Redesigning a nanobody against a DUF559 domain-containing protein

The target is a DUF559 domain-containing protein, and the binder is a nanobody.

Target sequence: MPVYIPSRYLGSLNIESKAKVPTKTQSDIKKAHAKLQARIQRNLIGLPPYEQEYLFHPSRKWRMDYAWPDSKLALEVHGGHHTKGRHTRGLGFANDREKMNEAQLLGWIVIEVTTDNIPQMRGWIEHALDIRNGDQ

Starting nanobody, numbered sequentially along the chain: QVQLVESGGGLVQPGGSLRLSCAASRSISTFRSVGWYRQAPGKERESVASHRYGDGIKYADSVKGRFTISRDNAKNTVYLQMNSLKPEDTAVYYCTTKRFRAETLSWGQGTQVTVSS

Computed backbone of the complex, before any changes:
């Protein structure tokens, strides 16, 4: 819920507000997200074409952030992984475990990264692609 | 490992055209690159054309404007369209693929192209 910041417009005795601009915190979050997306995509340059938000499961609406379906390879990006709370407990956590188990049973390799291990991401993806292509 | 089988070679007159095909035993969409090499009698193998993700298509200077590499990922097939053929193009042509971590190419068995009157 956006923070309401009182402001004065043209001669009102009461505080009037029009369409709100995002707060400083929301602007910072959007900026960080855009930087993360750009960083991920730079690390994907030179790899085969990928799909985004890929539906991999025959009956559930789970999506992979990035996928190479011909290789059954996916990349999941966890921007807030080290923040305690939201995805460490409750229904979201259990759903994510089910998603990963079902992906494995369907034969997927899923590479998961946080901001801390993006530098290793390219090597992991290249290795997984080569496994599918008969690496040794 | 990936199996690559070339076809479409043969005897052709100077100025003629051929289209080489390379059938792969698995998806080519996931290799770092696909390409074509050739080896004329008594010479070393040389790169003719390649398509590398991120870097695009490259041709040897001797074939630029005459040869075109393409791929059909749905058919797991790489093509080399060769136009305006010259006697100097006579060689065995090899289809190649390259994995991301390997330092070496995977090779097909080759198909002979002979350009003579």
């Amino acid at each position: 819920m956006p923070v309401y910041i009182p402001s004065r417009y043209l001669g009102s005795l009461n505080i009037e507000s029009k369409a709100k601009v995002p707060t400083k915190t929301q602007s910072d979050i959007k900026k960080a997200h855009a930087k993360l997306q750009a960083r991920i995509q730079r690390n994907l340059i030179g790899l085969p074409p990928y799909e985004q938000e890929y539906l991999f499961h025959p009956s559930r609406k789970w999506r992979m952030d990035y996928a190479w379906p011909d290789s059954k390879l996916a990349l999941e990006v966890h921007g807030g992984h080290h923040t305690k709370g939201r995805h460490t407990r409750g229904l979201g956590f259990a759903n994510d475990r089910e998603k990963m188990n079902e992906a494995q049973l369907l034969g997927w390799i899923v590479i998961e990264v946080t901001t801390d291990n993006i530098p290793q991401m390219r090597g992991w993806i290249e290795h997984a692609l080569d496994i599918r292509n008969g690496d040794q | 490992q990936v199996q690559l089988v070339e076809s479409g070679g043969g005897l052709v007159q100077p100025g003629g055209s051929l289209r080489l095909s390379c059938a792969a035993s698995r998806s080519i969409s996931t290799f770092r690159s696909v390409g074509w090499y050739r080896q004329a009698p008594g010479k070393e193998r040389e790169s003719v054309a390649s398509h590398r993700y991120g870097d695009g298509i490259k041709y040897a200077d001797s074939v630029k404007g005459r040869f075109t590499i393409s791929r059909d990922n749905a058919k797991n097939t790489v093509y080399l369209q060769m136009n305006s053929l010259k006697p100097e193009d006579t060689a065995v042509y090899y289809c190649t693929t390259k994995r991301f971590r390997a330092e070496t190419l995977s090779w097909g068995q080759g198909t002979q192209v002979t350009v003579s009157s």

Every verdict on binding below rests on a computed prediction of the interface, and the structures are modelled too; nothing here was measured.

The first mutant carries three replacements: arginine 26 to tyrosine in the first binding loop (CDR1), tyrosine 53 to asparagine in the second (CDR2), and arginine 101 to glycine in the third (CDR3). Together they are predicted to be strongly damaging, so the starting design remains the running best. There, the side chain of Arg26 hydrogen-bonds to the backbone of the target's Arg132, Tyr53 lies against the target's Leu47, Pro48 and Pro49, and Arg101 forms a salt bridge with the target's Asp135 and a hydrogen bond with its His127. The model cannot place the mutant reliably, so its new contacts are unknown. A likely factor is that glycine has no side chain with which to replace arginine's charge, but the three changes cannot be separated.

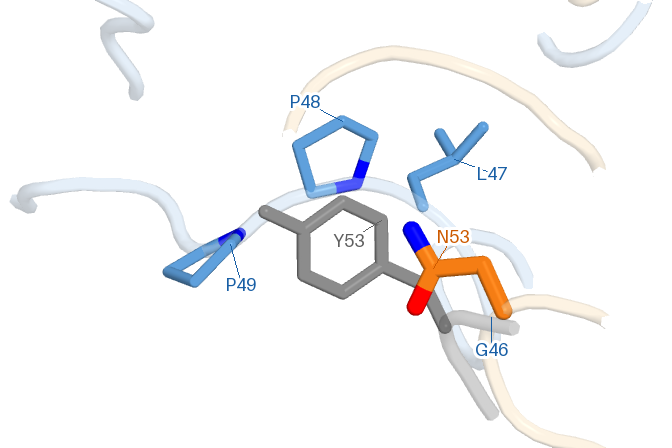
Tyrosine 53 to asparagine, with the target's Gly46, Leu47, Pro48 and Pro49; the old side chain is gray, the new one orange and the target's residues blue. Only one of the repeated predictions is pictured each time, with dashes for its possible hydrogen bonds; some don't hold up in repeat predictions, and the text doesn't count them.

The next mutant replaces glycine 54 with tyrosine in CDR2, and phenylalanine 100 with leucine and arginine 101 with isoleucine in CDR3. Predicted affinity is much lower, and the running best is unchanged. In it, Gly54 only just reaches the target's Gly46, while Phe100 sits among the target's Leu47, Pro48, Glu126 and Leu129. Arg101 again supplies the salt bridge to Asp135. Isoleucine is uncharged and cannot form that bridge, which probably contributes to the loss, though no confident placement of the mutant exists to show what else changes.

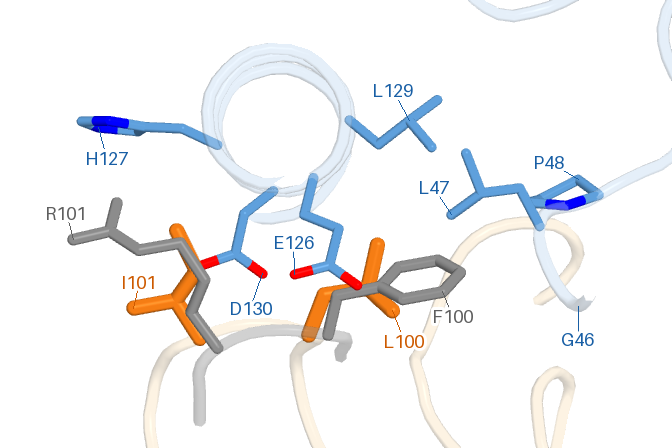
Phenylalanine 100 to leucine and arginine 101 to isoleucine, with the target's Gly46, Leu47, Pro48, Glu126, His127, Leu129 and Asp130.

A single replacement follows: serine 29 to leucine, in CDR1. Computed binding goes down, plainly but not drastically, and the running best stays. Ser29 hydrogen-bonds to the target's Asp70. Leucine's side chain is purely hydrocarbon and cannot make such a bond, which may explain the drop; the mutant's own pose is too uncertain to check.

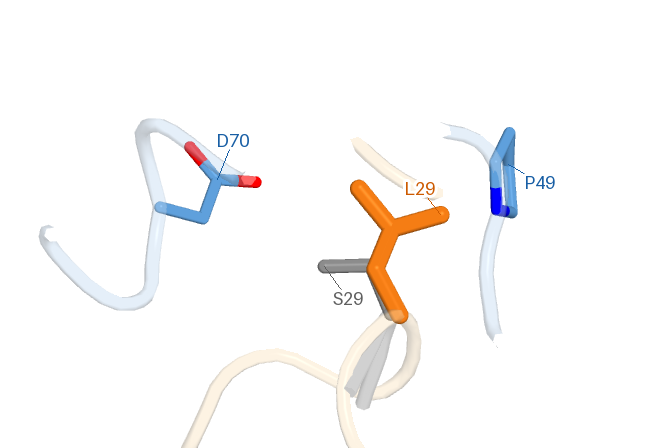
Serine 29 to leucine, with the target's Pro49 and Asp70.

Another mutant combines phenylalanine 31 to tyrosine in CDR1, glycine 54 to tyrosine in CDR2, and phenylalanine 100 to valine in CDR3. The set is predicted to be severely damaging and is not kept. In the running best, Phe31 rests on the target's Asn133 and Phe100 on Leu47, Pro48, Glu126 and Leu129. Valine is smaller than phenylalanine and has no ring, so it would be expected to cover less of that second patch. Without a dependable model of the mutant, the share of each change stays unknown.

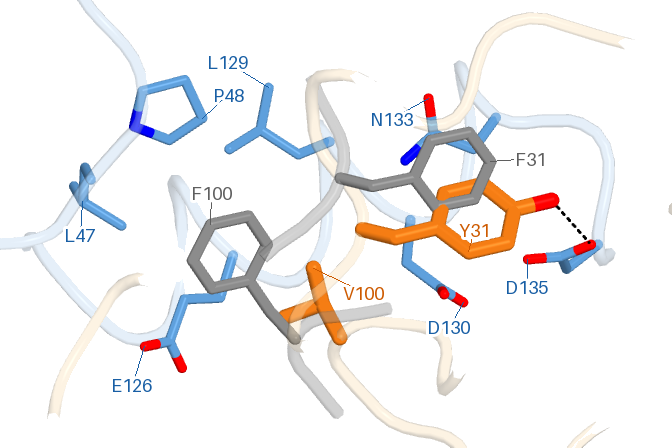
Phenylalanine 100 to valine and phenylalanine 31 to tyrosine, with the target's Leu47, Pro48, Glu126, Leu129, Asp130, Asn133 and Asp135.

Three neighbours in or beside the same CDR3 stretch change next: arginine 99 to glycine, phenylalanine 100 to tryptophan, and alanine 102 to serine. Predicted affinity is higher, and this mutant becomes the running best. The gain comes despite real losses: Arg99 had a salt bridge with the target's Asp135 and a hydrogen bond to the backbone of Gly134, whereas Gly99 only grazes Asp130 and Asn133. Trp100 keeps all of phenylalanine's contacts, including the hydrogen bond from its own backbone to Asp130, and adds packing against Asp130. Ser102 makes no steady contact. Tryptophan's larger aromatic surface may outweigh what Arg99 gave up, but the three replacements arrive together.

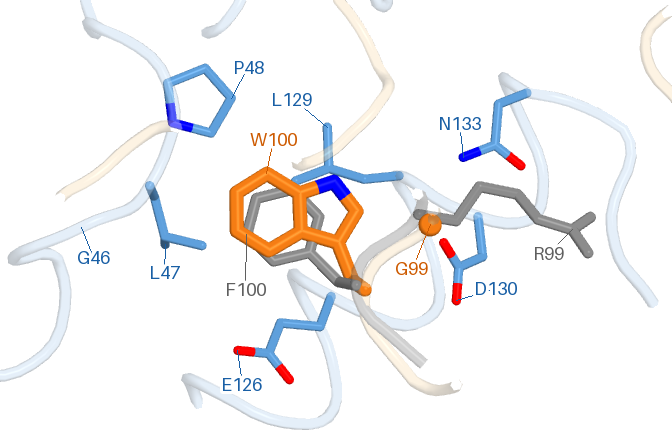
Phenylalanine 100 to tryptophan and arginine 99 to glycine, with the target's Gly46, Leu47, Pro48, Glu126, Leu129, Asp130 and Asn133.

Attention shifts to CDR1, with arginine 26 to leucine, threonine 30 to leucine, and phenylalanine 31 to threonine. This combination is predicted to be damaging, to a moderate degree, and the running best is retained. Leu26 still touches the target's Asn133 but loses Gly134. Leu30 keeps Ser71 and exchanges Arg132 for Asn133. Thr31 scarcely meets Asn133, where Phe31 had packed firmly. Threonine is smaller and has no ring, a plausible reason for that weaker contact, though not proof that it drives the result.

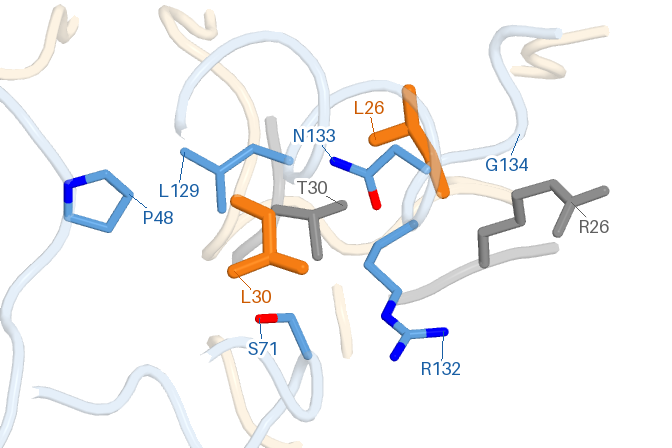
Threonine 30 to leucine and arginine 26 to leucine, with the target's Pro48, Ser71, Leu129, Arg132, Asn133 and Gly134.

The following mutant replaces serine 29 with asparagine, glycine 99 with arginine, and tryptophan 100 with tyrosine. Computed binding falls sharply, so the running best does not change. Yet two of the new side chains gain contacts: Asn29 hydrogen-bonds to the target's Asp70, and Arg99 regains a salt bridge with Asp135. Against this, Tyr100 loses the packing on Pro48 and Asp130 that Trp100 had, and the salt bridge between the binder's Arg101 and the target's Asp130 disappears. Tyrosine's smaller aromatic surface is one possible cause, and the restored charge pair at position 99 evidently does not rescue the set.

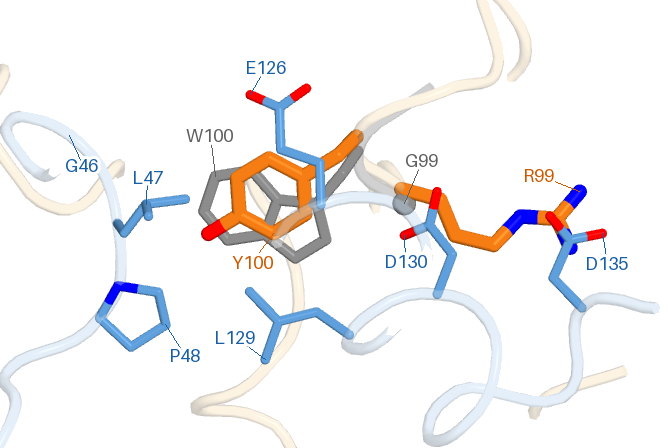
Tryptophan 100 to tyrosine and glycine 99 to arginine, with the target's Gly46, Leu47, Pro48, Glu126, Leu129, Asp130 and Asp135.

Next come serine 27 to methionine and serine 29 to asparagine in CDR1, with glutamate 103 to lysine in CDR3. The trio is predicted to be advantageous and gives a new running best. Ser27 had no steady contact, while Met27 packs on the target's Asp70. Asn29 hydrogen-bonds to that same aspartate, which Ser29 had only brushed. Position 103 touches nothing before or after. Small contacts from Arg26 to Gly134 and from Thr30 to Ser71 are lost. Asparagine's polar side chain suits an acidic partner, which may help, but the benefit cannot be assigned to any one replacement.

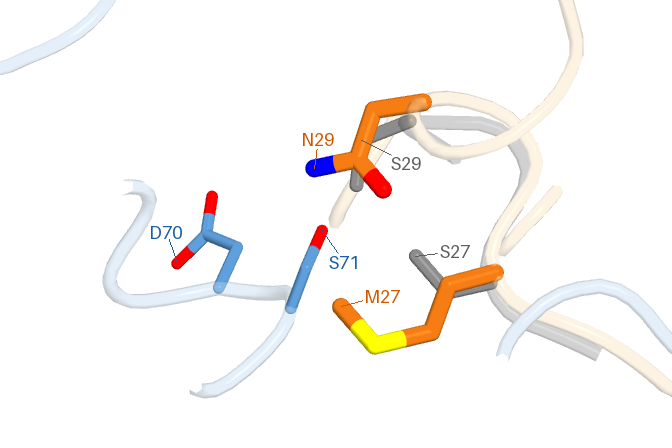
Serine 29 to asparagine and serine 27 to methionine, with the target's Asp70 and Ser71.

Three CDR1 positions then change at once: arginine 26 to tyrosine, asparagine 29 to proline, and phenylalanine 31 to tyrosine. Predicted affinity is far lower, and the mutant is set aside. The running best has Arg26 and Phe31 both against the target's Asn133, and Asn29 bonded to Asp70. Proline's side chain cannot form a hydrogen bond, so that link is probably lost. The model gives no trustworthy pose to confirm it or to rank the three changes.

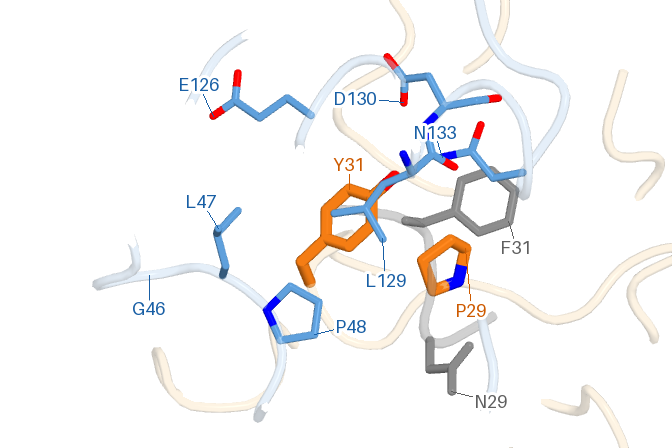
Phenylalanine 31 to tyrosine and asparagine 29 to proline, laid onto the earlier design's pose, with the target's Gly46, Leu47, Pro48, Glu126, Leu129, Asp130 and Asn133.

One replacement is tested alone: phenylalanine 31 to asparagine. It is predicted to be highly damaging, and the running best stands. Asn31 does find a partner, exchanging phenylalanine's packing on the target's Asn133 for a hydrogen bond to the same residue. Elsewhere, however, Asn29 loses its bond to Asp70, Thr30 loses its backbone hydrogen bond to Asn133, and Trp100 no longer packs on Asp130. The loss of a large aromatic side chain appears to cost more than one polar bond returns.

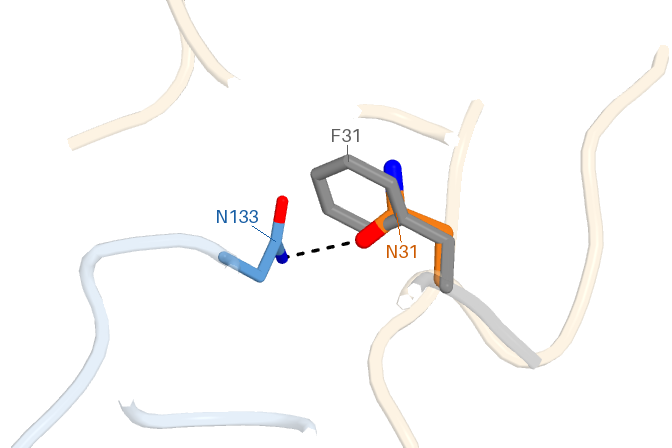
Phenylalanine 31 to asparagine, with the target's Asn133.

Another single replacement, arginine 32 to serine, lies at the end of the same CDR1 stretch. Computed binding goes up, and the mutant becomes the running best. Its contacts do not explain why, since neither Arg32 nor Ser32 steadily touches the target. In the starting design this arginine lies near the target's Arg122, which has the same charge, so removing a mild repulsion is a possible but unproven reason.

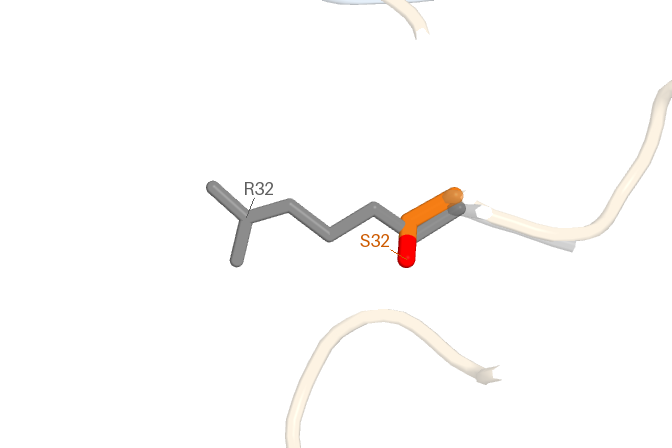
Arginine 32 to serine, with no target residue close enough to be drawn.

A further mutant has phenylalanine 31 to histidine, tyrosine 53 to threonine, and glycine 54 to serine. Together these are predicted to be very damaging, and they are not carried forward. His31 still packs on the target's Asn133, and Ser54 packs on Gly46 more closely than glycine did. Thr53, by contrast, makes only glancing contact with Gly46, Leu47 and Pro48 and no longer reaches Pro49. Thr30 also loses its packing on Arg132 and Asn133, and Arg101 its hydrogen bond to His127. Threonine is smaller than tyrosine and lacks its ring, which fits the thinner contact at position 53.

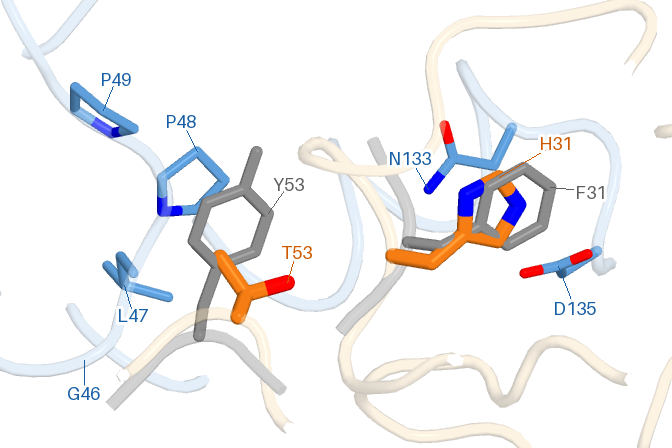
Tyrosine 53 to threonine and phenylalanine 31 to histidine, with the target's Gly46, Leu47, Pro48, Pro49, Asn133 and Asp135.

Arginine 26 to glycine, tyrosine 53 to threonine, and arginine 101 to lysine make up the next set. Predicted affinity drops steeply, leaving the running best in place. Gly26 barely meets Arg132 and Asn133, and Thr53 keeps Leu47 and Pro48 but not Pro49. Lys101 retains its backbone hydrogen bond to the target's Asp130 and packs on His127, but the salt bridge to Asp130 and the hydrogen bond to His127 are gone. New contacts from Val2 to Asp135 and from Met27 to Arg132 do not make up the difference. Lysine is positive like arginine, so charge alone seems not to preserve what Arg101 does.

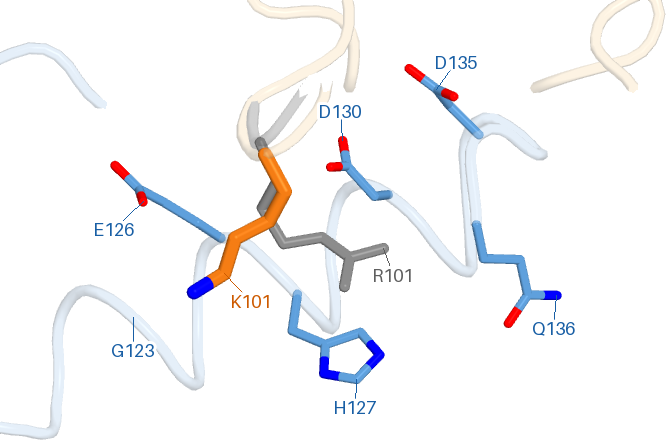
Arginine 101 to lysine, with the target's Gly123, Glu126, His127, Asp130, Asp135 and Gln136.

In another mutant, phenylalanine 31 becomes tryptophan, tyrosine 53 becomes leucine, and serine 102 becomes tyrosine. The outcome is a large predicted loss, and the running best is kept. Before the change, Phe31 packs on the target's Asn133, Tyr53 on Leu47, Pro48 and Pro49, and Ser102 lies at the edge of Asp135. Leucine is greasy but not aromatic, so it may not replace tyrosine's ring against the prolines. With no reliable pose, the contacts cannot settle the matter.

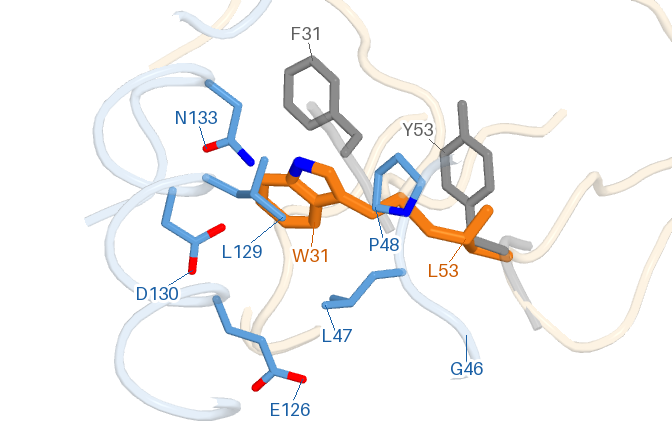
Tyrosine 53 to leucine and phenylalanine 31 to tryptophan, laid onto the earlier design's pose, with the target's Gly46, Leu47, Pro48, Glu126, Leu129, Asp130 and Asn133.

Each binding loop changes once in the mutant with threonine 30 to proline, tyrosine 53 to glutamate, and arginine 101 to histidine. It is predicted to be strongly damaging, and the running best holds. Thr30 had packed on the target's Arg132 and Asn133 and bonded to Asn133 through its backbone; Tyr53 and Arg101 had their usual partners. Glutamate puts a negative charge where tyrosine had met leucine and two prolines, a poor match in principle. The mutant's pose is too uncertain to show which replacement matters most.

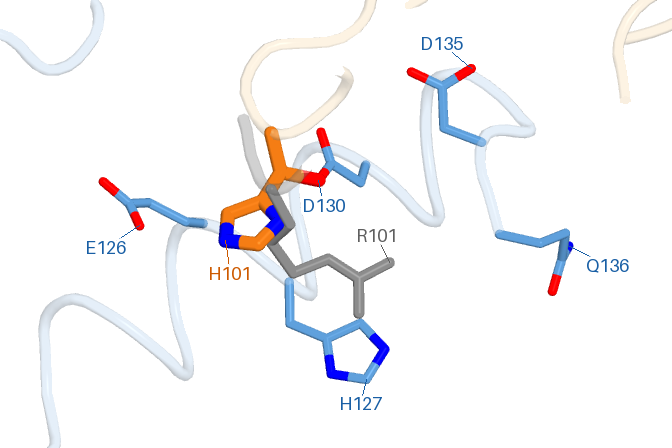
Arginine 101 to histidine, with the target's Glu126, His127, Asp130, Asp135 and Gln136.

Tryptophan 100 to isoleucine is then tried by itself. Computed binding falls heavily, and the replacement is rejected. Trp100 had packed on the target's Gly46, Leu47, Pro48, Glu126, Leu129 and Asp130. Isoleucine is hydrophobic too, but smaller and not aromatic, so it probably cannot cover the same area, although the model offers no confident pose to show this.

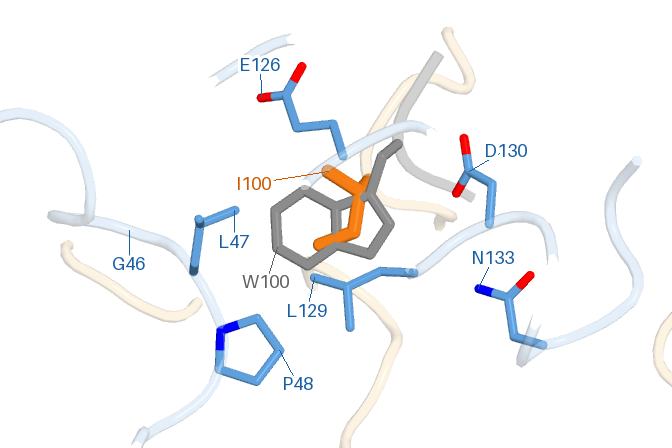
Tryptophan 100 to isoleucine, with the target's Gly46, Leu47, Pro48, Glu126, Leu129, Asp130 and Asn133.

The overall best is therefore the mutant that gained serine 32, and its predicted affinity is far higher than that of the starting design.

Final nanobody: QVQLVESGGGLVQPGGSLRLSCAASRMINTFSSVGWYRQAPGKERESVASHRYGDGIKYADSVKGRFTISRDNAKNTVYLQMNSLKPEDTAVYYCTTKGWRSKTLSWGQGTQVTVSS

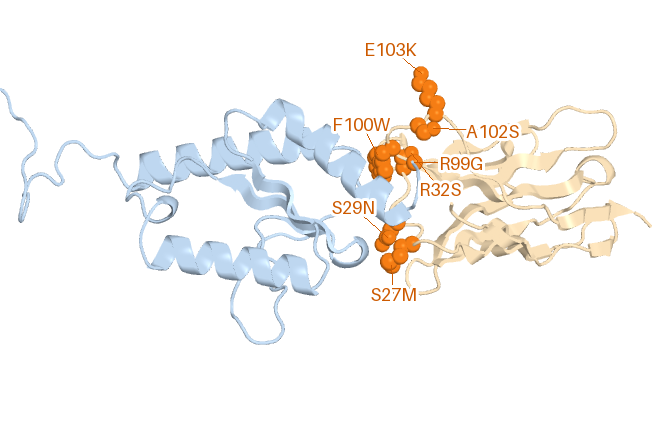
The whole final complex, with the target pale blue, the binder pale orange, and the side chains that differ from the start shown as orange spheres.

For this target, the predictions favor a large aromatic side chain at binder position 100, set among Leu47, Pro48, Glu126, Leu129 and Asp130. Tryptophan is the best choice seen, and the isoleucine mutant shows on its own how costly its loss is expected to be. Position 31 favors phenylalanine against Asn133: asparagine fails alone, while tyrosine, threonine, histidine and tryptophan fail only in company, so the case against them is weaker. Tyrosine at 53, facing Leu47 and the two prolines, and arginine at 101, near Glu126, His127 and Asp130, are best left alone, since every mutant that alters either one is predicted to lose, though always alongside other changes. The same caution applies to keeping Arg26 and Thr30.

Near Asp70, position 29 wants a polar side chain. Leucine is predicted to be damaging there by itself, and asparagine belongs to a favorable set, as does methionine at 27. Serine at 32 is favored over arginine for reasons the contacts leave open. Glycine at 99 is acceptable beside Trp100, even though it gives up a salt bridge. What to avoid is trading the aromatic side chains at 31 and 100 for small or non-aromatic ones, or counting on one new polar bond to repay the loss.